The target is a PadR family transcriptional regulator from Candidatus Bipolaricaulota, possibly just one domain of it. The binder, a nanobody, sits against a largely helical site that mixes aromatic and charged side chains. Every structure and every outcome here is computed rather than measured.

Target sequence: MRGFTHCWLLLQLARGPAHGYELLERMAADAPGTDPGYLYRTLRGFEDEGLVRSSWDTSGSGPARRIYAITDQGWDYLRAWSVHIRRTRDQLDRFLNDYAALTHGQGGENDV

Starting nanobody: QVQLVESGGGLVQAGGSLRLSCAASRRILGNYPDAWFRQAPGKEREFVAKIDRFIGDTTYGDSVKGRFTISRDKGKNTVYLQMDSLKPEDTAVYYCAAGFFGSDDNGPENYDYWGQGTQVTVSS

Computed backbone of the complex, before any changes:
Amino acid sequence: MRGFTHCWLLLQLARGPAHGYELLERMAADAPGTDPGYLYRTLRGFEDEGLVRSSWDTSGSGPARRIYAITDQGWDYLRAWSVHIRRTRDQLDRFLNDYAALTHGQGGENDV
Amino acid sequence: QVQLVESGGGLVQAGGSLRLSCAASRRILGNYPDAWFRQAPGKEREFVAKIDRFIGDTTYGDSVKGRFTISRDKGKNTVYLQMDSLKPEDTAVYYCAAGFFGSDDNGPENYDYWGQGTQVTVSS
Repeated sequence: MRGFTHCWLLLQLARGPAHGYELLERMAADAPGTDPGYLYRTLRGFEDEGLVRSSWDTSGSGPARRIYAITDQGWDYLRAWSVHIRRTRDQLDRFLNDYAALTHGQGGENDV
Repeated sequence: QVQLVESGGGLVQAGGSLRLSCAASRRILGNYPDAWFRQAPGKEREFVAKIDRFIGDTTYGDSVKGRFTISRDKGKNTVYLQMDSLKPEDTAVYYCAAGFFGSDDNGPENYDYWGQGTQVTVSS
């Protein structure tokens, strides 16, 4: 689900700036098994599209590392993706409600 | 409402080439045309090619691999299909498609927007 991985990755950056290795860790719960190569190529694609920006973080004692941050355009993409995700959720809800109605009385008053 | 518009279809002799283009009538925020399908009369819609929106990796149907090339212009919200070494079997209506979520499955159900199609006819 690479498209869904894109959504999770950008969402993690909306929570705050991060290094690539931190993003891999943040992705583990919602997109387990995300390939590091895929993640870094996606971040480059995001930057090319203006959804994220990166800079060098020299605050640590080791070599400088890239830190990524979401842009205003990245927030616009999250907003658009959220609209479509909501539509999908609403369709799934309609299915479950219709199914529940067909099974009349399943679980009593909790079927509403 | 977003509309995808294909262009570049037509009649061509076997062995010839065509280039199809697909653009959105309005900018689709968070979504780009990124795939081509085709449908011959009496057959199901067949996957032709897709390009990953951010990475640029390409995937082709077995019947077109090595002859067709998908590409995109990120700046113009446009996807292209270069079709070389055309065969009569390539005759079909060609559709471009755009989806909000990528998939490892090449099925048409993964795409939210479709063009009206452009006819490609390859004569023998």

Residues are numbered sequentially along each chain, not by an antibody scheme. Each round mutates the best design so far, called the parent sequence, and is compared with it. Residues belong to the binder unless identified as the target's.

## Round 1: positions 27 and 57

Arg27 in CDR1 grazes target Gln73, and Asp57 in CDR2 forms a salt bridge with target Arg41. Is p.Arg27Thr with p.Asp57Gln a predicted improvement or a regression?

Result: A regression, with no reliable pose. Neutral glutamine cannot keep the salt bridge, a plausible cause, though neither mutation is tested alone.

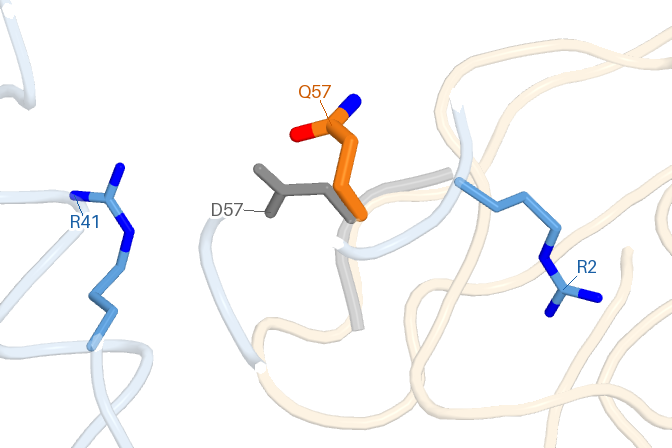
Close-up of p.Asp57Gln, with the old side chain gray, the new one orange and target Arg2 and Arg41 blue. Throughout, dashed lines are the polar contacts of just the one model drawn; the text goes by what most predictions agree on, which may be fewer bonds.

## Round 2: positions 100 and 102

In CDR3, Phe100 rests on target Trp81 and His84, while Gly102 skims target Gly3. What consequence do p.Phe100Tyr and p.Gly102Asn have for predicted binding?

Result: Essentially none, so the parent sequence stays. Tyr100 keeps only the target His84 contact, and Asn102 still just skims target Gly3. In CDR1, Arg27 gains a salt bridge to target Glu49 while Leu29 and Tyr32 lose some packing. Another aromatic ring seems acceptable at 100.

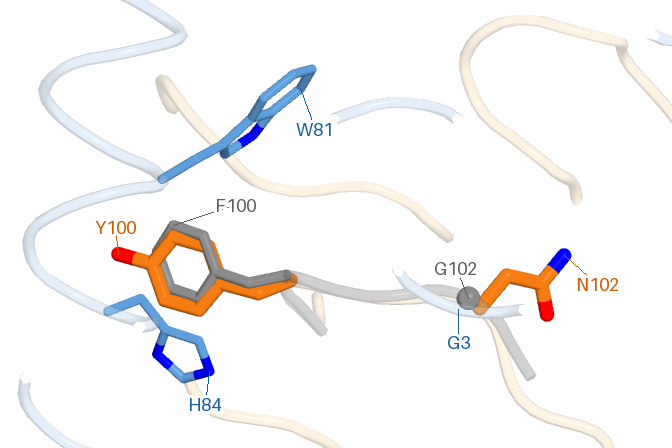
p.Phe100Tyr and p.Gly102Asn beside target Gly3, Trp81 and His84.

## Round 3: positions 29 and 100

Leu29 in CDR1 lies against target Asp76, Tyr77 and Ala80, and Phe100 against target Trp81 and His84. Do p.Leu29Ser and p.Phe100Leu leave modelled binding better or worse?

Result: Worse, and the binder finds no dependable placement. Both mutations shrink a hydrophobic side chain, and this round cannot separate their effects.

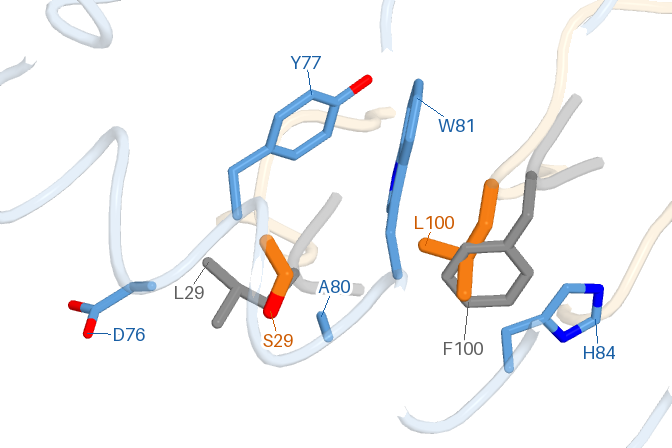
p.Leu29Ser and p.Phe100Leu with target Asp76, Tyr77, Ala80, Trp81 and His84.

## Round 4: positions 29 and 102

Leu29 covers target Asp76, Tyr77 and Ala80, while Gly102 hardly reaches target Gly3. Might a variant with p.Leu29Ser and p.Gly102Tyr be expected to bind more poorly?

Result: No, it is predicted to bind better, and both mutations enter the parent sequence. Ser29 retains the target Asp76 contact, and Lys74 in the framework now leans on target Asp48. Tyr102 lies against target Arg2, which also gains salt bridges from Asp52 and Asp57. Aromatic rings and carboxylates both suit arginine, so engaging it may explain the gain, though the two mutations share the credit.

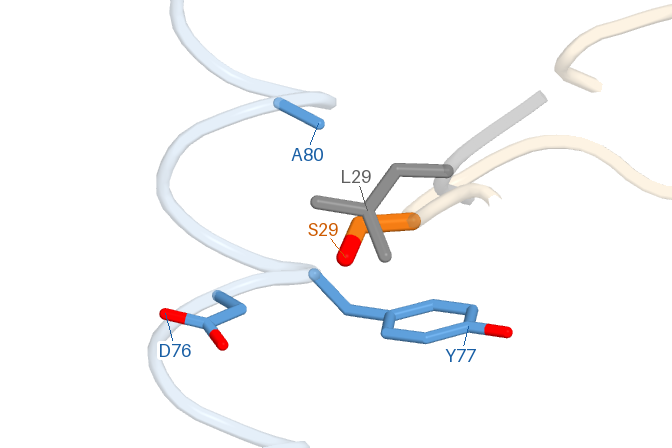
p.Leu29Ser next to target Asp76, Tyr77 and Ala80.

## Round 5: position 104

Asp104 in CDR3 has no lasting contact with the target. Does predicted binding get worse or better with p.Asp104Glu?

Result: Most likely neither, and the mutation is not kept. Glu104 only brushes target Arg2, apparently too little to matter.

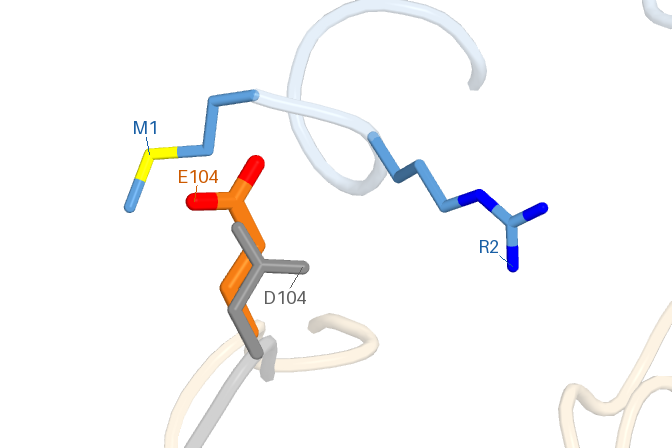
p.Asp104Glu near target Met1 and Arg2.

## Round 6: position 29

Ser29 sits against target Asp76. Is binding predicted to be tighter or looser after p.Ser29Gly?

Result: Looser, so serine stays. Gly29 makes only glancing contact with target Tyr77, Ala80 and Trp81. Asp104 moves against target Arg2, but Asp52 and Asp57 lose their salt bridges to it. Glycine's flexibility may unsettle CDR1 and, through it, the wider interface.

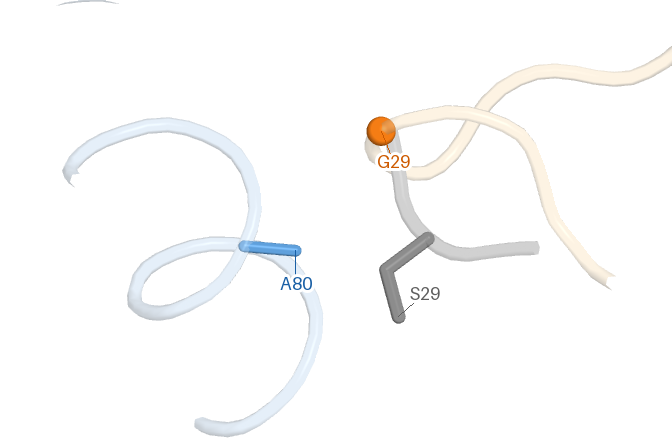
p.Ser29Gly near target Ala80, with the old binder laid onto the new pose.

## Round 7: positions 54 and 57

Phe54 in CDR2 nestles among target His6, Gly45, Phe46, Glu49, Leu51 and Trp81. Asp57 pairs with target Arg2 and Arg41. Is p.Phe54Tyr with p.Asp57Leu a computed improvement or a regression?

Result: A large regression, without a credible pose, and both are discarded. A hydroxyl may fit badly in this largely nonpolar pocket, and leucine offers the arginines no charge. Either could be responsible.

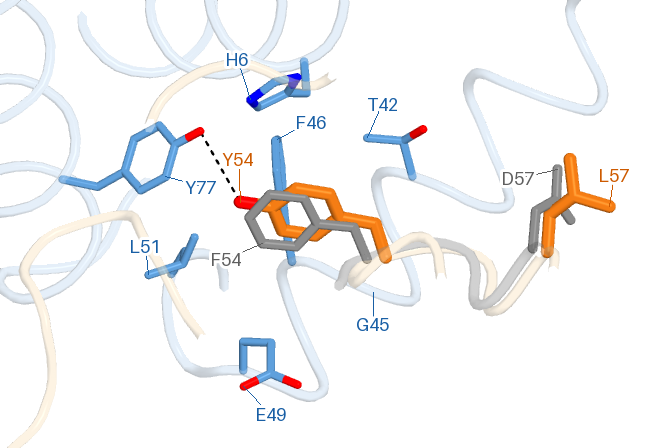
p.Phe54Tyr and p.Asp57Leu with target His6, Thr42, Gly45, Phe46, Glu49, Leu51 and Tyr77.

## Round 8: positions 101 and 104

Phe101 in CDR3 presses on target Gly3, Cys7, His84 and Ile85, while Asp104 holds no stable contact. What do p.Phe101Leu and p.Asp104Glu do to predicted binding?

Result: Little, and neither is kept. Leu101 only grazes target Gly3, Cys7 and His84, while Glu104 forms a salt bridge with target Arg2. The new charge pair may offset the thinner packing.

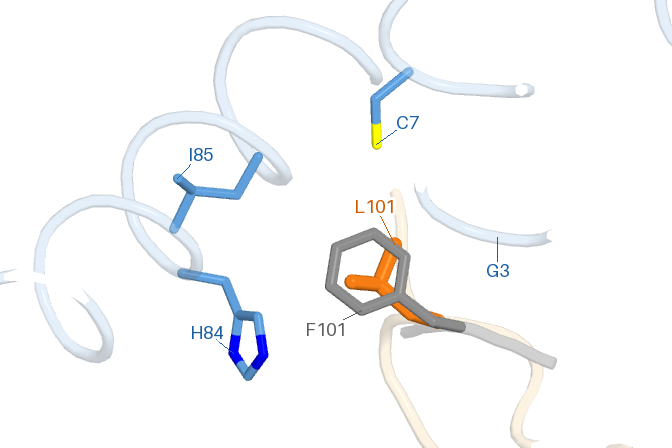
p.Phe101Leu among target Gly3, Cys7, His84 and Ile85.

## Round 9: positions 32 and 57

Tyr32 in CDR1 packs against and hydrogen-bonds to target Glu49 and Tyr77. Asp57 bridges target Arg2 and Arg41. Do p.Tyr32Lys and p.Asp57Tyr leave modelled binding better or worse?

Result: Far worse, with no trustworthy pose. Lysine cannot reproduce the ring's packing. Every replacement of Asp57 has also fared badly, suggesting its charge matters, although each came with a second mutation.

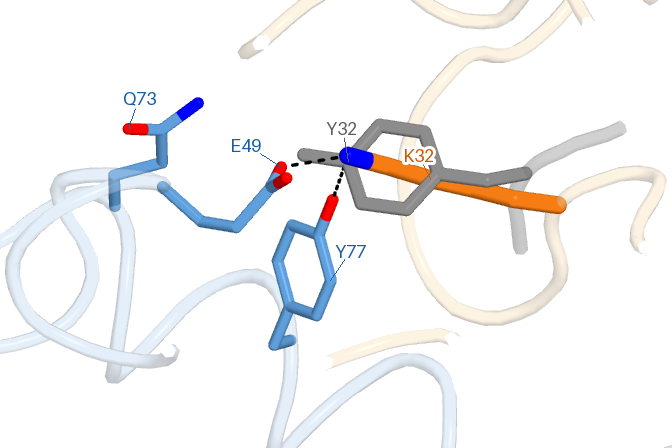
p.Tyr32Lys beside target Glu49, Gln73 and Tyr77.

## Round 10: position 55

Ile55 in CDR2 contacts target Tyr38, Arg41 and Thr42, with a backbone hydrogen bond to that arginine. Might the p.Ile55Ala variant be expected to bind more poorly?

Result: No, it is predicted to bind far better and becomes the parent sequence. Ala55 still touches target Tyr38 and Arg41. Asp52 trades its salt bridge with target Arg2 for hydrogen bonds to target His6 and Tyr38. Arg27 pairs with target Glu49, while Phe100 leaves target Ala80. The smaller side chain probably lets CDR2 settle more comfortably.

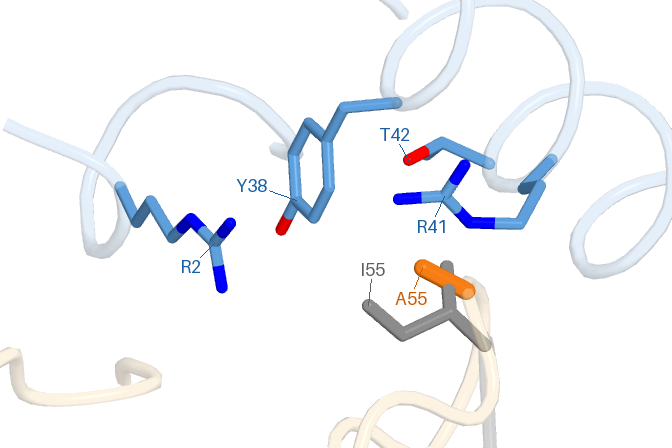
p.Ile55Ala with target Arg2, Tyr38, Arg41 and Thr42.

## Round 11: positions 100 and 104

Phe100 now rests on target His84, and Asp104 brushes target Met1 and Arg2. Does predicted binding get worse or better with p.Phe100Gly and p.Asp104Ala?

Result: Worse, most likely. Neither new residue holds a contact. Phe101 and Tyr102 reach target Thr88, but Arg27 loses target Glu49, and Ser29 and Tyr32 lose their packing on target Tyr77. Removing the ring may let the binder tilt.

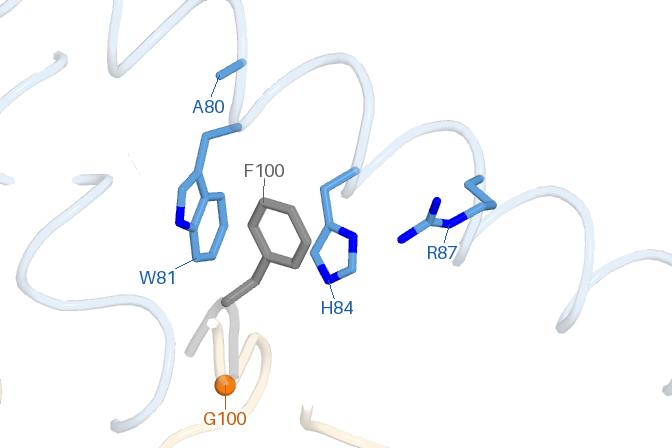
p.Phe100Gly near target Ala80, Trp81, His84 and Arg87.

## Round 12: positions 100 and 101

Phe100 lies on target His84, and Phe101 on target Gly3, Phe4, Cys7, His84 and Ile85. Is modelled binding tighter or looser after p.Phe100Ser and p.Phe101Leu?

Result: Looser, and the pose shifts. Ser100 has no steady partner, and Leu101 moves to target Trp81, which Phe54 leaves. Ser29 and Tyr32 slip off target Tyr77, while Tyr32 and Lys74 gain contacts with target Glu49. Without either ring, CDR3 seems a poorer anchor.

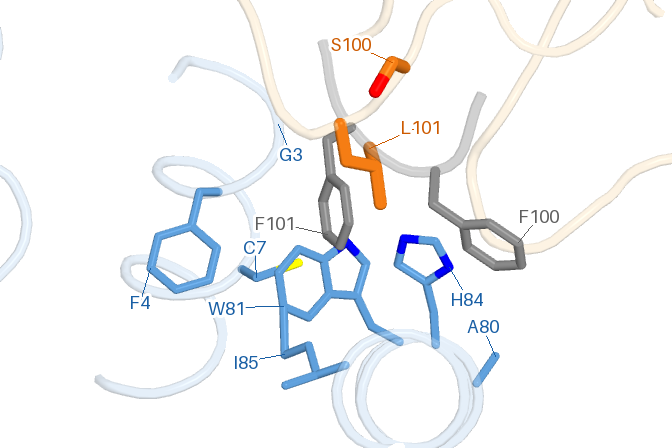
p.Phe100Ser and p.Phe101Leu with target Gly3, Phe4, Cys7, Ala80, Trp81, His84 and Ile85.

## Round 13: positions 55 and 104

Ala55 fits against target Tyr38 and Arg41, and Asp104 lightly touches target Met1 and Arg2. Is p.Ala55Trp with p.Asp104Gln a predicted improvement or a regression?

Result: A large regression, with no convincing placement. Tryptophan probably crowds a spot where alanine already outdoes isoleucine, though Gln104 may contribute.

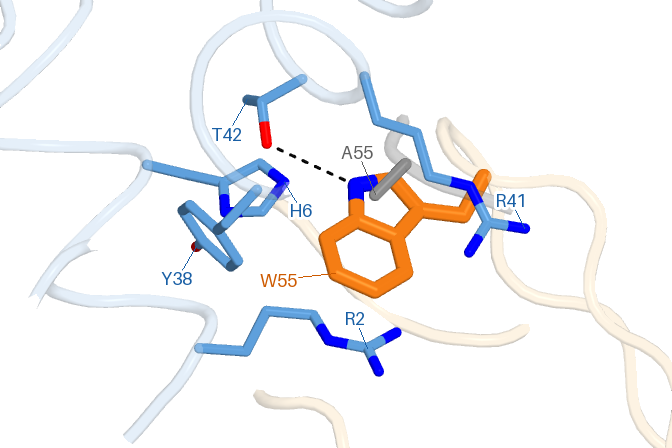
p.Ala55Trp beside target Arg2, His6, Tyr38, Arg41 and Thr42.

## Round 14: positions 100 and 101

Phe100 meets target His84, and Phe101 spans target Gly3, Phe4, Cys7, His84 and Ile85. What consequence do p.Phe100Pro and p.Phe101Val have for predicted binding?

Result: It weakens. Pro100 keeps the target His84 contact, but Val101 reaches only target Gly3, and Ser29 leaves target Tyr77. Valine looks too short for this patch, and proline may also constrain the loop.

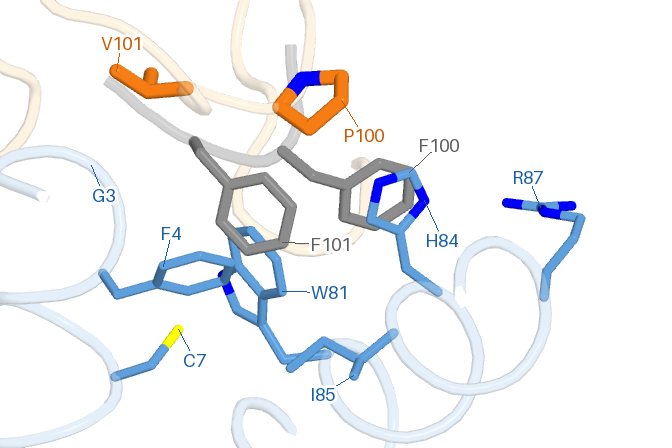
p.Phe100Pro and p.Phe101Val with target Gly3, Phe4, Cys7, Trp81, His84, Ile85 and Arg87.

## Round 15: position 100

Phe100 sits against target His84. Does p.Phe100Thr leave computed binding better or worse?

Result: Worse, so phenylalanine stays. Thr100 merely skims target Trp81. Arg27 loses its salt bridge with target Glu49, and Ser29 and Tyr32 no longer pack on target Tyr77. This single mutation suggests that the ring at 100 also helps keep CDR1 seated.

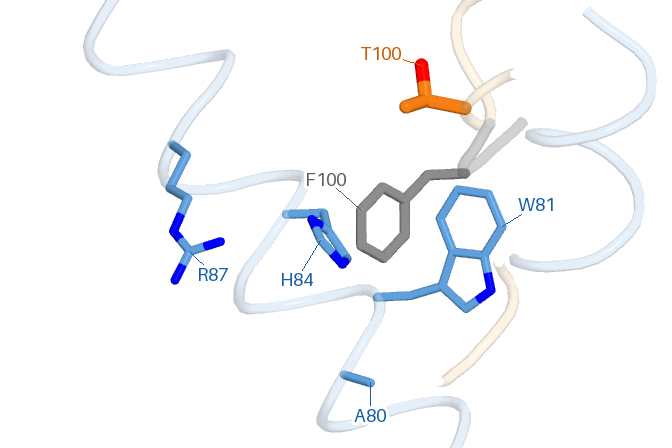
p.Phe100Thr near target Ala80, Trp81, His84 and Arg87.

## Round 16: positions 32 and 52

Tyr32 packs against and hydrogen-bonds to target Tyr77. Asp52 in CDR2 hydrogen-bonds to target His6 and Tyr38. Might a variant with p.Tyr32His and p.Asp52Trp be expected to bind more poorly?

Result: Yes, much poorer binding is expected. His32 loses steady contact, and Trp52 only grazes target Arg2. Asn31 and Phe101 gain contacts, but Ser29, Phe54 and Ala55 lose target Tyr77, Trp81 and Arg41, respectively. Lost hydrogen bonds and added bulk could both be to blame.

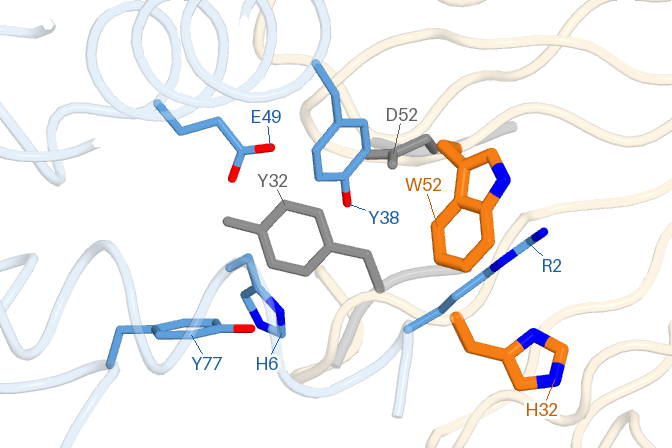
p.Tyr32His and p.Asp52Trp with target Arg2, His6, Tyr38, Glu49 and Tyr77.

## What the predictions favor

The best design comes from round 10 and carries p.Leu29Ser, p.Ile55Ala and p.Gly102Tyr. It is predicted to bind far better than the starting nanobody, with moderate confidence in the modelled interface.

Final sequence: QVQLVESGGGLVQAGGSLRLSCAASRRISGNYPDAWFRQAPGKEREFVAKIDRFAGDTTYGDSVKGRFTISRDKGKNTVYLQMDSLKPEDTAVYYCAAGFFYSDDNGPENYDYWGQGTQVTVSS

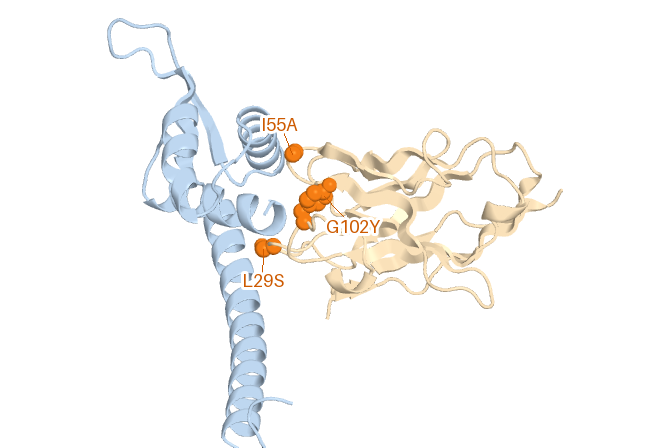
The whole final complex, with the target pale blue, the binder pale orange and side chains that differ from the start as orange spheres.

The predictions favor aromatic anchors: Phe54 in the pocket around target Phe46, Leu51 and Trp81, Tyr32 against target Tyr77, and a ring at 100 against target His84. Phe101 covers the patch around target Cys7 and Ile85, where leucine holds level only in the variant with Glu104. Tyr102 lies along target Arg2 and forms a backbone hydrogen bond with target Gly3.

Around these anchors, the models favor complementary polar groups. Asp57 faces target Arg2 and Arg41, Asp52 hydrogen-bonds to target His6 and Tyr38, and Arg27 and framework Arg72 pair with target Glu49. Small side chains suit 55 and 29, while 104 appears to contribute little.

The clearest things to avoid are bulk at 55, glycine at 29 and a nonaromatic residue at 100. Replacing Tyr32, Asp52, Phe54 or Asp57 also looks risky, though that evidence comes only from paired mutations.